Side-chain replacements in a minibinder against the phosphatase Etp

The target was the low molecular weight protein-tyrosine-phosphatase Etp of Escherichia coli O157:H7.

Target sequence: MAQLKFNSILVVCTGNICRSPIGERLLRKRLPGVKVKSAGVHGLVKHPADATAADVAANHGVSLEGHAGRKLTAEMARNYDLILAMESEHIAQVTAIAPEVRGKTMLFGQWLEQKEIPDPYRKSQDAFEHVYGMLERASQEWAKRLSR

Starting binder sequence: MSKEKRYLYELAEEFTEKFEKEFGKEAAKTFRTLLLKFIGQFDDDNVDEEEFKEFVDFMFENSYANQ

Modelled complex:
Amino acid sequence: MAQLKFNSILVVCTGNICRSPIGERLLRKRLPGVKVKSAGVHGLVKHPADATAADVAANHGVSLEGHAGRKLTAEMARNYDLILAMESEHIAQVTAIAPEVRGKTMLFGQWLEQKEIPDPYRKSQDAFEHVYGMLERASQEWAKRLSR
Amino acid sequence: MSKEKRYLYELAEEFTEKFEKEFGKEAAKTFRTLLLKFIGQFDDDNVDEEEFKEFVDFMFENSYANQ
Repeated sequence: MAQLKFNSILVVCTGNICRSPIGERLLRKRLPGVKVKSAGVHGLVKHPADATAADVAANHGVSLEGHAGRKLTAEMARNYDLILAMESEHIAQVTAIAPEVRGKTMLFGQWLEQKEIPDPYRKSQDAFEHVYGMLERASQEWAKRLSR
Repeated sequence: MSKEKRYLYELAEEFTEKFEKEFGKEAAKTFRTLLLKFIGQFDDDNVDEEEFKEFVDFMFENSYANQ
């Protein structure tokens, strides 16, 4: 009988350089044994993580070194058990790319009071710290539910 | 498998039928797999029906928002 558990998670934002690289690393850390990767609906292919995102993450003990942006494709979306997007608009964009994945696409911040995680791109370090905190809390809530 | 988990799997089939009517067969196949995996994460002696139903409600909510 096949094991019915979550084995893979795809984290999606717009550019795959600010929010989803952090979410990827936080969730991967909390869910050992689960393949966690990230992509962007308009992903900046091969770009490293945003410098401010990387600095903020590093200050919290999370390395974004080695991150290279990816653009979301339908094939990519089909290959993960769960897709976690930052905003409702991302869910629409993912579904437009691969309609059948609607059944496995939710918000990264689904369990937070503010479910949408804002884009800190080109904003202050304080904005990145705020987004980091949301991503960290959201990853904890997902891990609680996915690793029982 | 616990009696409580077995009941959730039955509910998953009912919710999947509803999801299929709203969003089509292929999305429903994906949804069913997601629900079965979510139920599978519960320990046999610590099944939370309310949490499962909340998860299902969020899936429908997210799916309607993207129509």

All structures and changes in binding described here were predicted by a computational model, and none was measured.

The first mutant, K18E/T30S/N62I, showed a large decrease in predicted affinity from the starting sequence. Binder position 18 had no stable contact in either form, and Ser30 kept threonine's hydrogen bond to the backbone of target Glu100. Binder Ile62 lay against target Ile91 and Leu107 but could not reproduce asparagine's hydrogen bond to Gln110. The cost could not be assigned to one replacement.

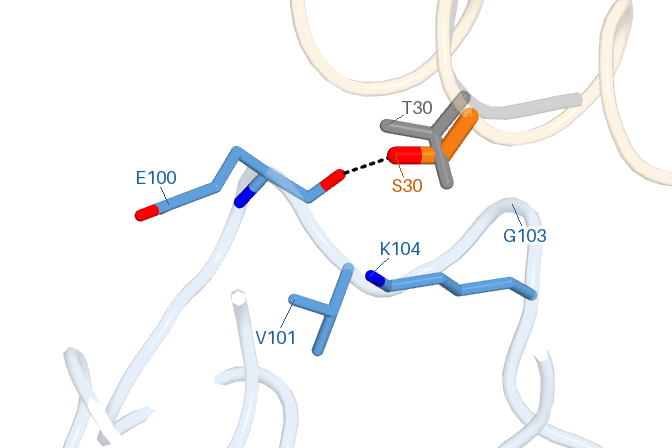
T30S beside target Glu100, Gly103 and Lys104, with the old side chain in gray, the new in orange and target residues in blue. In every panel, a dashed line is a polar contact in that particular model; the discussion ignores those that don't recur across predictions.

A27K/Q41F/E51A was a far poorer predicted binder, and its complex could not be modelled reliably. In the parent sequence, Ala27 grazed the target around Glu100 and Gly103, Gln41 rested on target Phe6 and Leu146, and Glu51 paired with target Arg148. Crowding by the larger lysine or phenylalanine was possible, but remained conjecture.

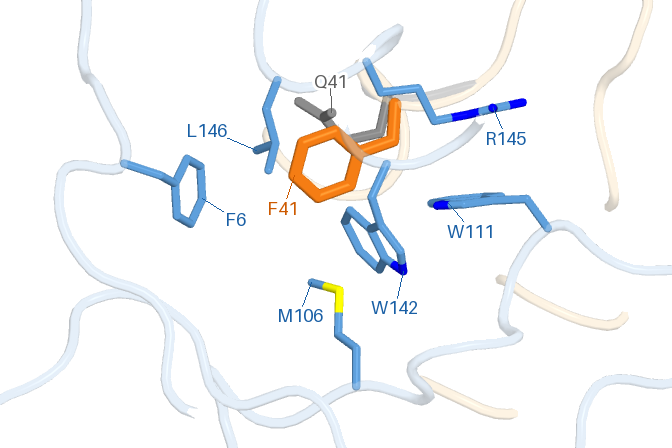
Q41F near target Phe6, Trp142 and Leu146, with the parent binder overlaid on the new pose.

T30S/Q41G/N62L was predicted to destabilize the complex greatly. Binder Gly41 gave up glutamine's packing against target Phe6 and Leu146, and glycine may also have loosened the second helix. Binder Leu62 reached target Ile91, Met106 and Leu107 but, like isoleucine, made no hydrogen bond to Gln110. Binder Ser30 added a bond to the backbone of target Gly103.

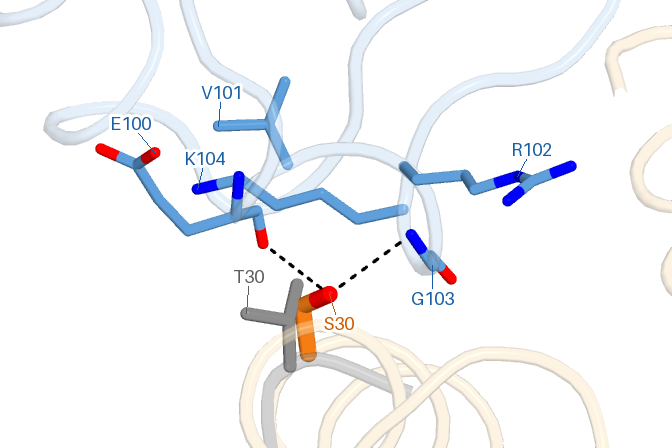
T30S with the target segment from Glu100 to Lys104.

T30S/N62Q/A65K underperformed in silico, leaving the starting sequence as parent. Binder Gln62, one methylene longer than asparagine, bonded to target Ser88 instead of Gln110, while Lys65 only brushed that serine. Binder Ser30 lost its packing against target Gly103. Positions 30 and 62 had so far always changed together, so their effects could not be separated.

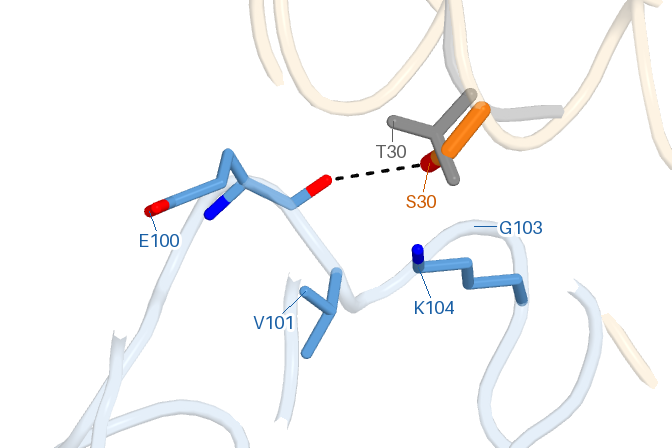
T30S next to target Glu100, Val101, Gly103 and Lys104.

Predicted affinity increased with E4A/E51L, which became the parent sequence. Binder Glu51 had formed a salt bridge with target Arg148, whereas Leu51 settled against target Trp111 and Arg145. An indole ring and the aliphatic stem of arginine both offer leucine a nonpolar surface, and exposed salt bridges often contribute little. Binder position 4 made no lasting contact, so E51L was the likelier contributor, although it was not tested alone.

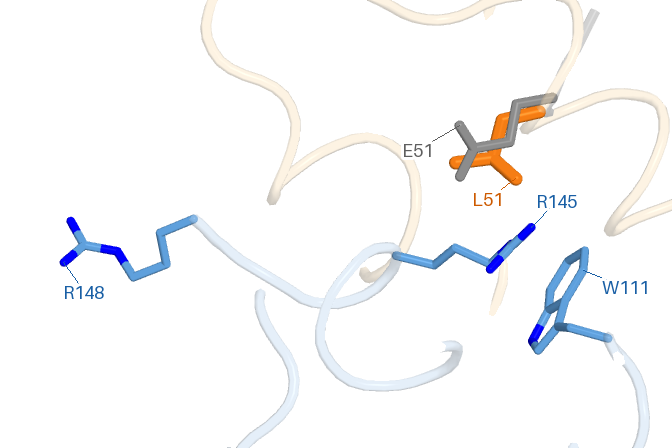
E51L among target Trp111, Arg145 and Arg148.

F19Y/T33M/F58A was predicted to stabilize the complex, and all three replacements were carried forward. The hydroxyl of binder Tyr19 allowed a hydrogen bond to the backbone of target Gly103, while position 33 stayed off the interface. Binder Ala58 retained phenylalanine's contacts with target Gln110 and Trp111 but released Lys115. Salt bridges appeared from binder Glu61 to that lysine and from binder Glu54 to target Arg145, suggesting that removing the ring let the third helix seat more comfortably.

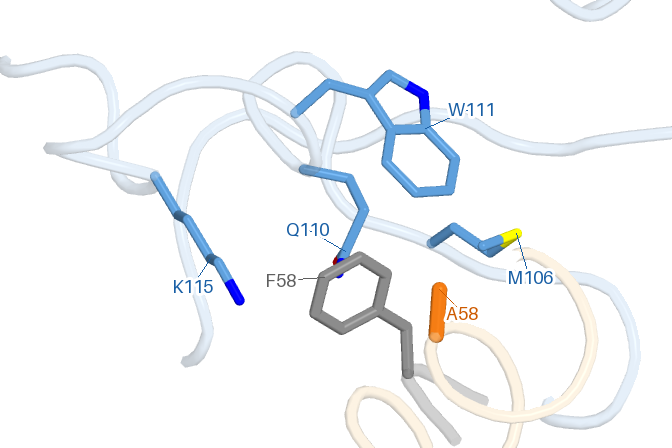
F58A facing target Met106, Gln110, Trp111 and Lys115.

T30R/A58F brought a large predicted loss, and the mutant could not be placed on the target with confidence. Binder Thr30 had fitted closely against the target backbone at Glu100 and Gly103, where arginine probably had little room. Restoring the ring at binder position 58 may have added a second obstruction.

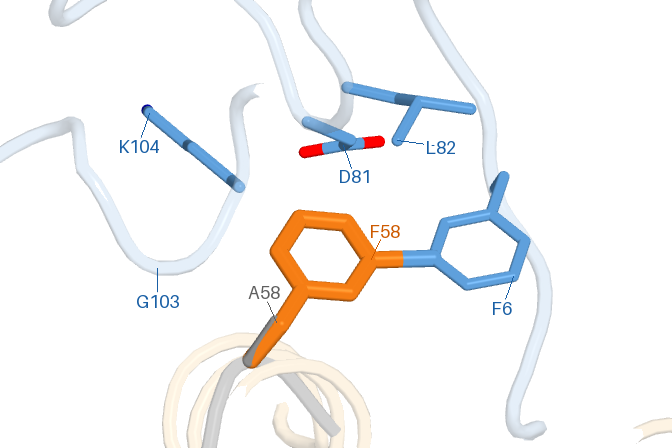
A58F with the parent binder overlaid on the new pose, showing target Phe6, Asp81, Leu82, Gly103 and Lys104.

Y19F/L51E/N62K left predicted affinity about the same and was not adopted. Binder Phe19 lost the hydrogen bond to target Gly103, Glu51 scarcely reached target Arg145, and Lys62 kept none of asparagine's contacts. New bonds from binder Gln41 to target Gln3 and Ser147 may have compensated. Neither Tyr19 nor Leu51 appeared indispensable to the binder.

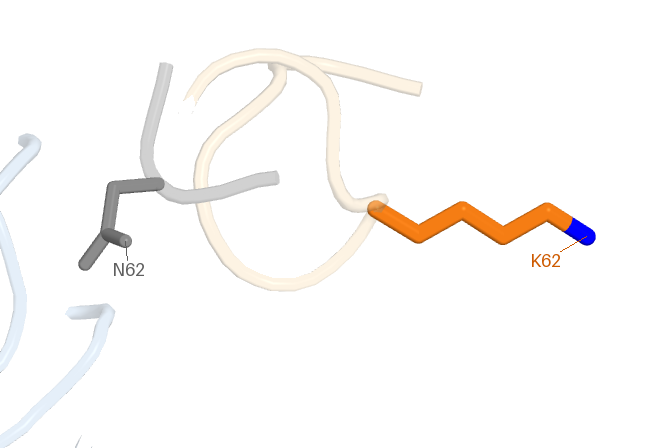
N62K, with the parent binder superimposed on the new pose.

E10K/Y19F/T30S performed on a par with the parent sequence in silico, and the parent was retained. The charge reversal at binder position 10 involved no stable target contact. Binder Phe19 still lay on target Gly103, and Ser30 preserved both of threonine's hydrogen bonds to the target backbone. Serine could therefore be tolerated here, which cast suspicion on its companions in the earlier mutants.

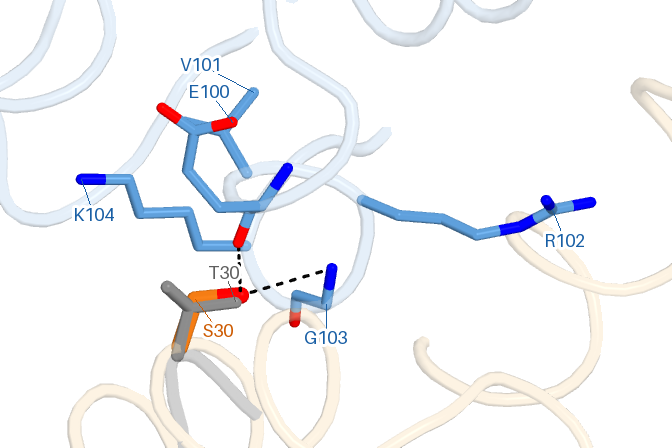
T30S alongside target Glu100, Arg102, Gly103 and Lys104.

With E26Y/T30I/A58M, predicted affinity decreased sharply. Isoleucine is branched like threonine but has no hydroxyl, and binder Ile30 lost the bonds to target Glu100 and Gly103. Binder Tyr19, Phe23 and Phe31 also lost packing against that segment, as though the larger residue had pushed it away. Binder Tyr26 still touched target Glu100, and Met58 added contact with target Met106, although its bulk may have carried a cost too.

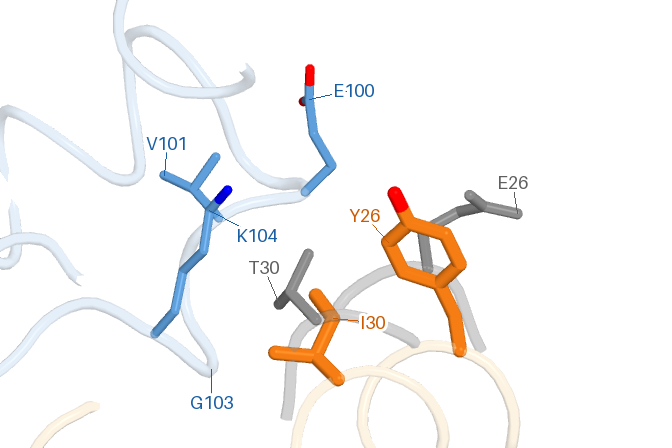
T30I and E26Y near target Glu100, Val101, Gly103 and Lys104.

F23Y/A58Y underperformed by a wide margin in silico and yielded no dependable model of the complex. In the parent sequence, Phe23 leaned on target Arg102 and Ala58 on target Gln110 and Trp111. Every enlargement of binder Ala58 had now accompanied a large predicted loss, consistent with limited space there.

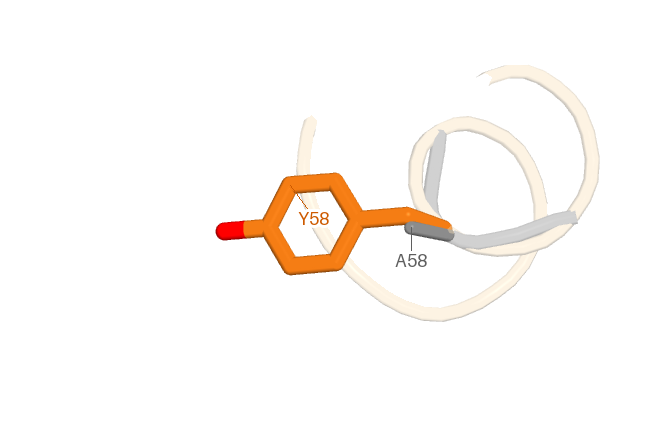
A58Y, with the parent binder superimposed on the new pose.

F23Y/N66M gave neither a predicted gain nor a loss, and the parent sequence stood. Binder Tyr23 lay against target Arg102 as phenylalanine had. Binder Met66 extended its reach from target Ile91 to Ala92 and Arg102 without evident benefit. The tolerance of F23Y here pointed to A58Y as the main liability in the preceding mutant.

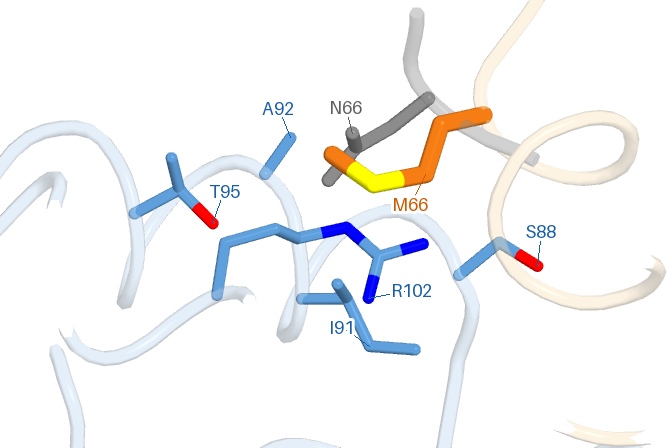
N66M among target Ser88, Ile91, Ala92, Thr95 and Arg102.

A4E/E26D/N62V was a slightly better predicted binder and became the parent sequence. Binder position 4 returned to glutamate, still without a partner, and the shorter Asp26 drew back from target Glu100, perhaps easing repulsion between like charges. Binder Val62 surrendered asparagine's hydrogen bonds to target Leu107 and Gln110 and only skimmed the surface. The contacts did not explain the small gain, but it suggested that the missing Gln110 bond alone could not account for the earlier losses.

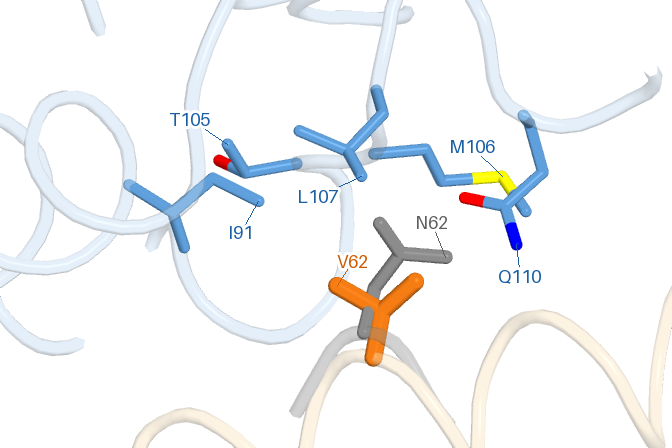
N62V beside target Ile91, Thr105, Met106, Leu107 and Gln110.

L34A/Q41G/M59L left the predicted stability of the complex essentially unchanged and was not kept. Binder Ala34 held on to target Phe6 but lost Lys104, and binder Leu59 held on to target Met106 but lost Gly103. Binder Gly41 gave up a bond to the backbone of target Arg145 and packing against Leu146. These contacts were either modest in value or offset by others, such as a renewed bond from binder Thr30 to target Gly103.

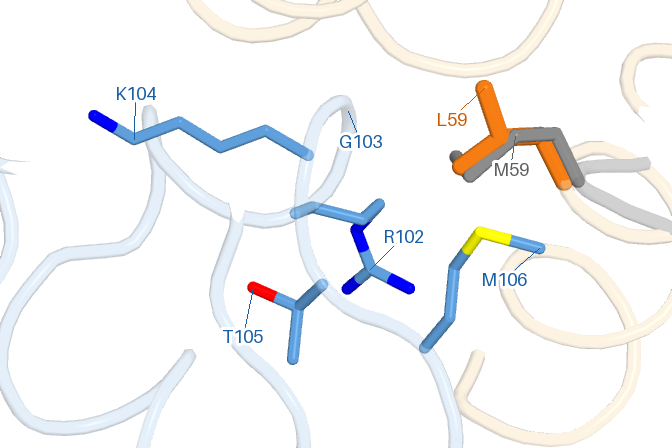
M59L with the target segment from Arg102 to Met106.

For F42D/E54Q/Q67D, predicted affinity was about level with that of the parent sequence, which stayed in place. Binder Asp42 and Asp67 formed salt bridges with target Arg148 and Arg102, respectively. At binder position 54, the salt bridge to target Arg145 became a hydrogen bond, and packing against Trp111 persisted. The new ion pairs may have done little more than repay the cost of taking charged groups out of water.

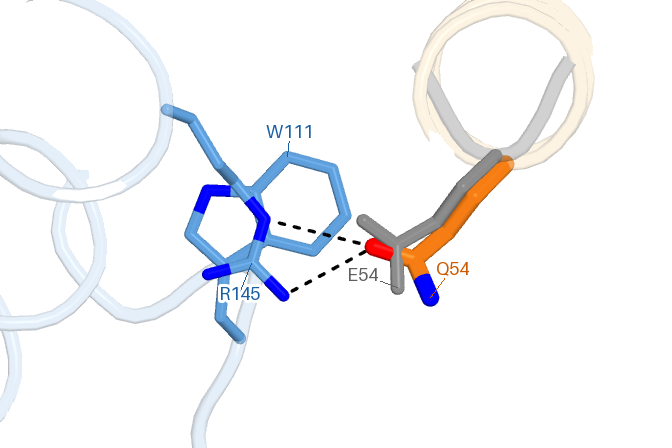
E54Q next to target Trp111 and Arg145.

T30S/L34A/S63A was a comparable predicted binder and did not displace the parent sequence. Binder Ser30 bonded to target Glu100 and Gly103, and Ala34 again retained contact with target Phe6. Binder Ala63 lost its packing against target Arg102 but kept the hydrogen bond, which came from the binder's main chain and needed no serine hydroxyl.

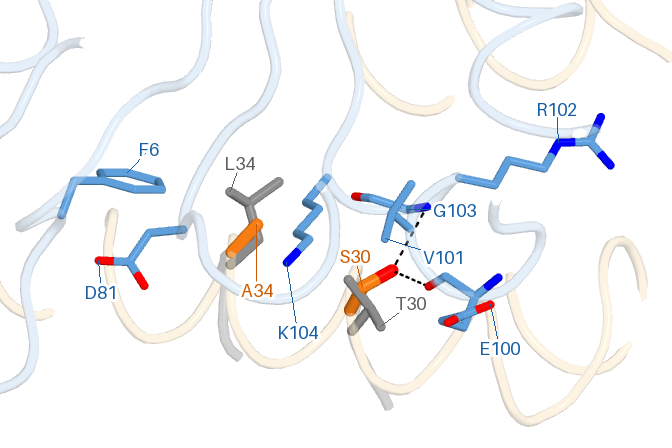
T30S and L34A with target Phe6, Asp81 and Glu100 to Lys104.

T30S/V62E was predicted to destabilize the complex. Binder Ser30 made the same contacts as in the mutants that tolerated it, leaving Glu62 as the likelier cause. Where valine had hardly met the target, glutamate pressed against target Ile91, probably bringing a charge near a nonpolar surface with no salt bridge to compensate.

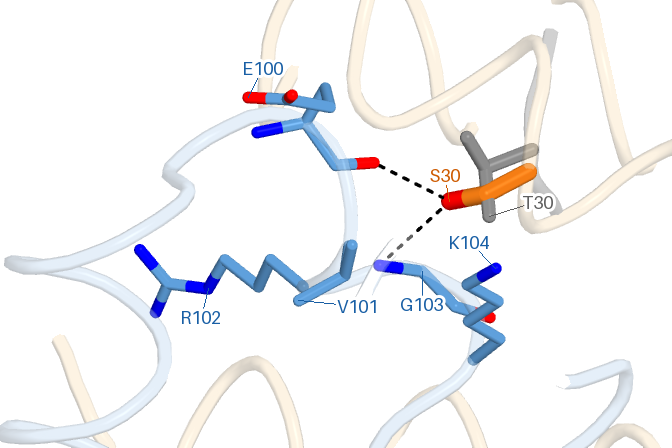
T30S shown with target residues Glu100 through Lys104.

D26E/A27S/T30S made no appreciable difference to predicted affinity and was not carried forward. Binder Glu26 regained contact with target Glu100, Ser27 bonded to the backbone of target Pro99, and Ser30 bonded to target Glu100 and Gly103. Meanwhile, binder Lys37 and Met59 lost packing against target Phe6 and Gly103, respectively. Added hydrogen bonds may count for little when they merely replace bonds to water.

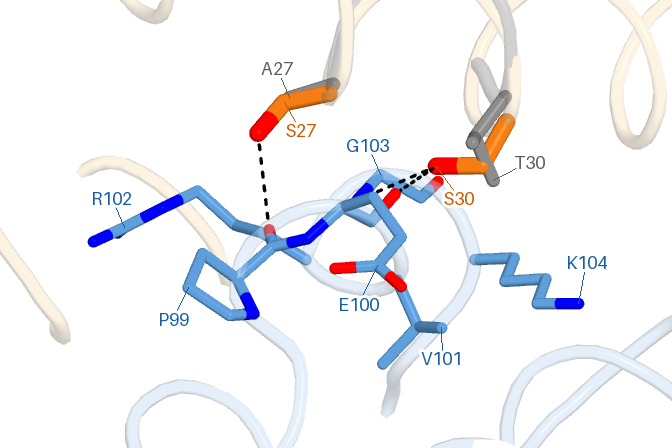
T30S and A27S along the target segment from Pro99 to Lys104.

The best design overall was the parent sequence established by A4E/E26D/N62V. It differed from the start by F19Y, E26D, T33M, E51L, F58A and N62V, and was a far better predicted binder, with a confidently modelled interface.

Final binder sequence: MSKEKRYLYELAEEFTEKYEKEFGKDAAKTFRMLLLKFIGQFDDDNVDEELFKEFVDAMFEVSYANQ

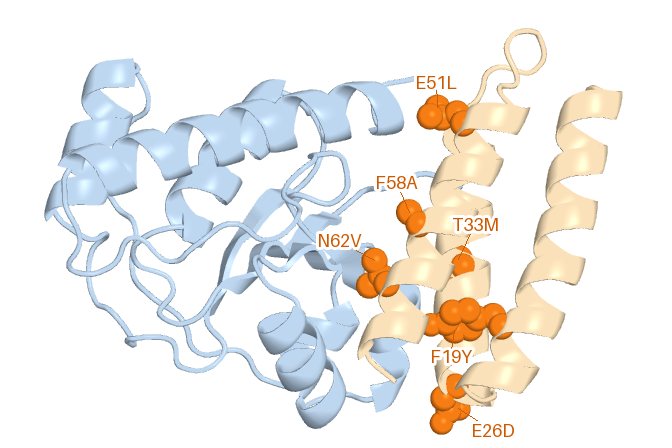
The final complex, with the target in pale blue, the binder in pale orange and side chains that differ from the start as orange spheres.

The predictions favored a binder that fitted closely around the target segment from Glu100 to Lys104. This called for a small hydroxyl-bearing residue, threonine or serine, at binder position 30, accompanied by aromatic rings at 19, 23 and 31. Binder Phe38 covered target Phe6 and Leu146, binder Phe55 covered target Met106, Trp111 and Trp142, and binder Lys37 paired with target Asp81, although none of these three, nor Phe31, was varied. On the binder's third helix, the favored combination was alanine at 58, a compact valine or asparagine at 62 and, less certainly, leucine at 51.

The binder replacements to avoid, as inferred from mutants carrying several at once, were arginine or isoleucine at 30, bulky residues at 58, and isoleucine, leucine, glutamine or glutamate at 62, where they lay against target Ile91. The combination A27K/Q41F/E51A was also disfavored. Binder positions 34, 42, 54, 59, 63, 66 and 67 tolerated the changes tried, but extra salt bridges at the rim brought no predicted gain.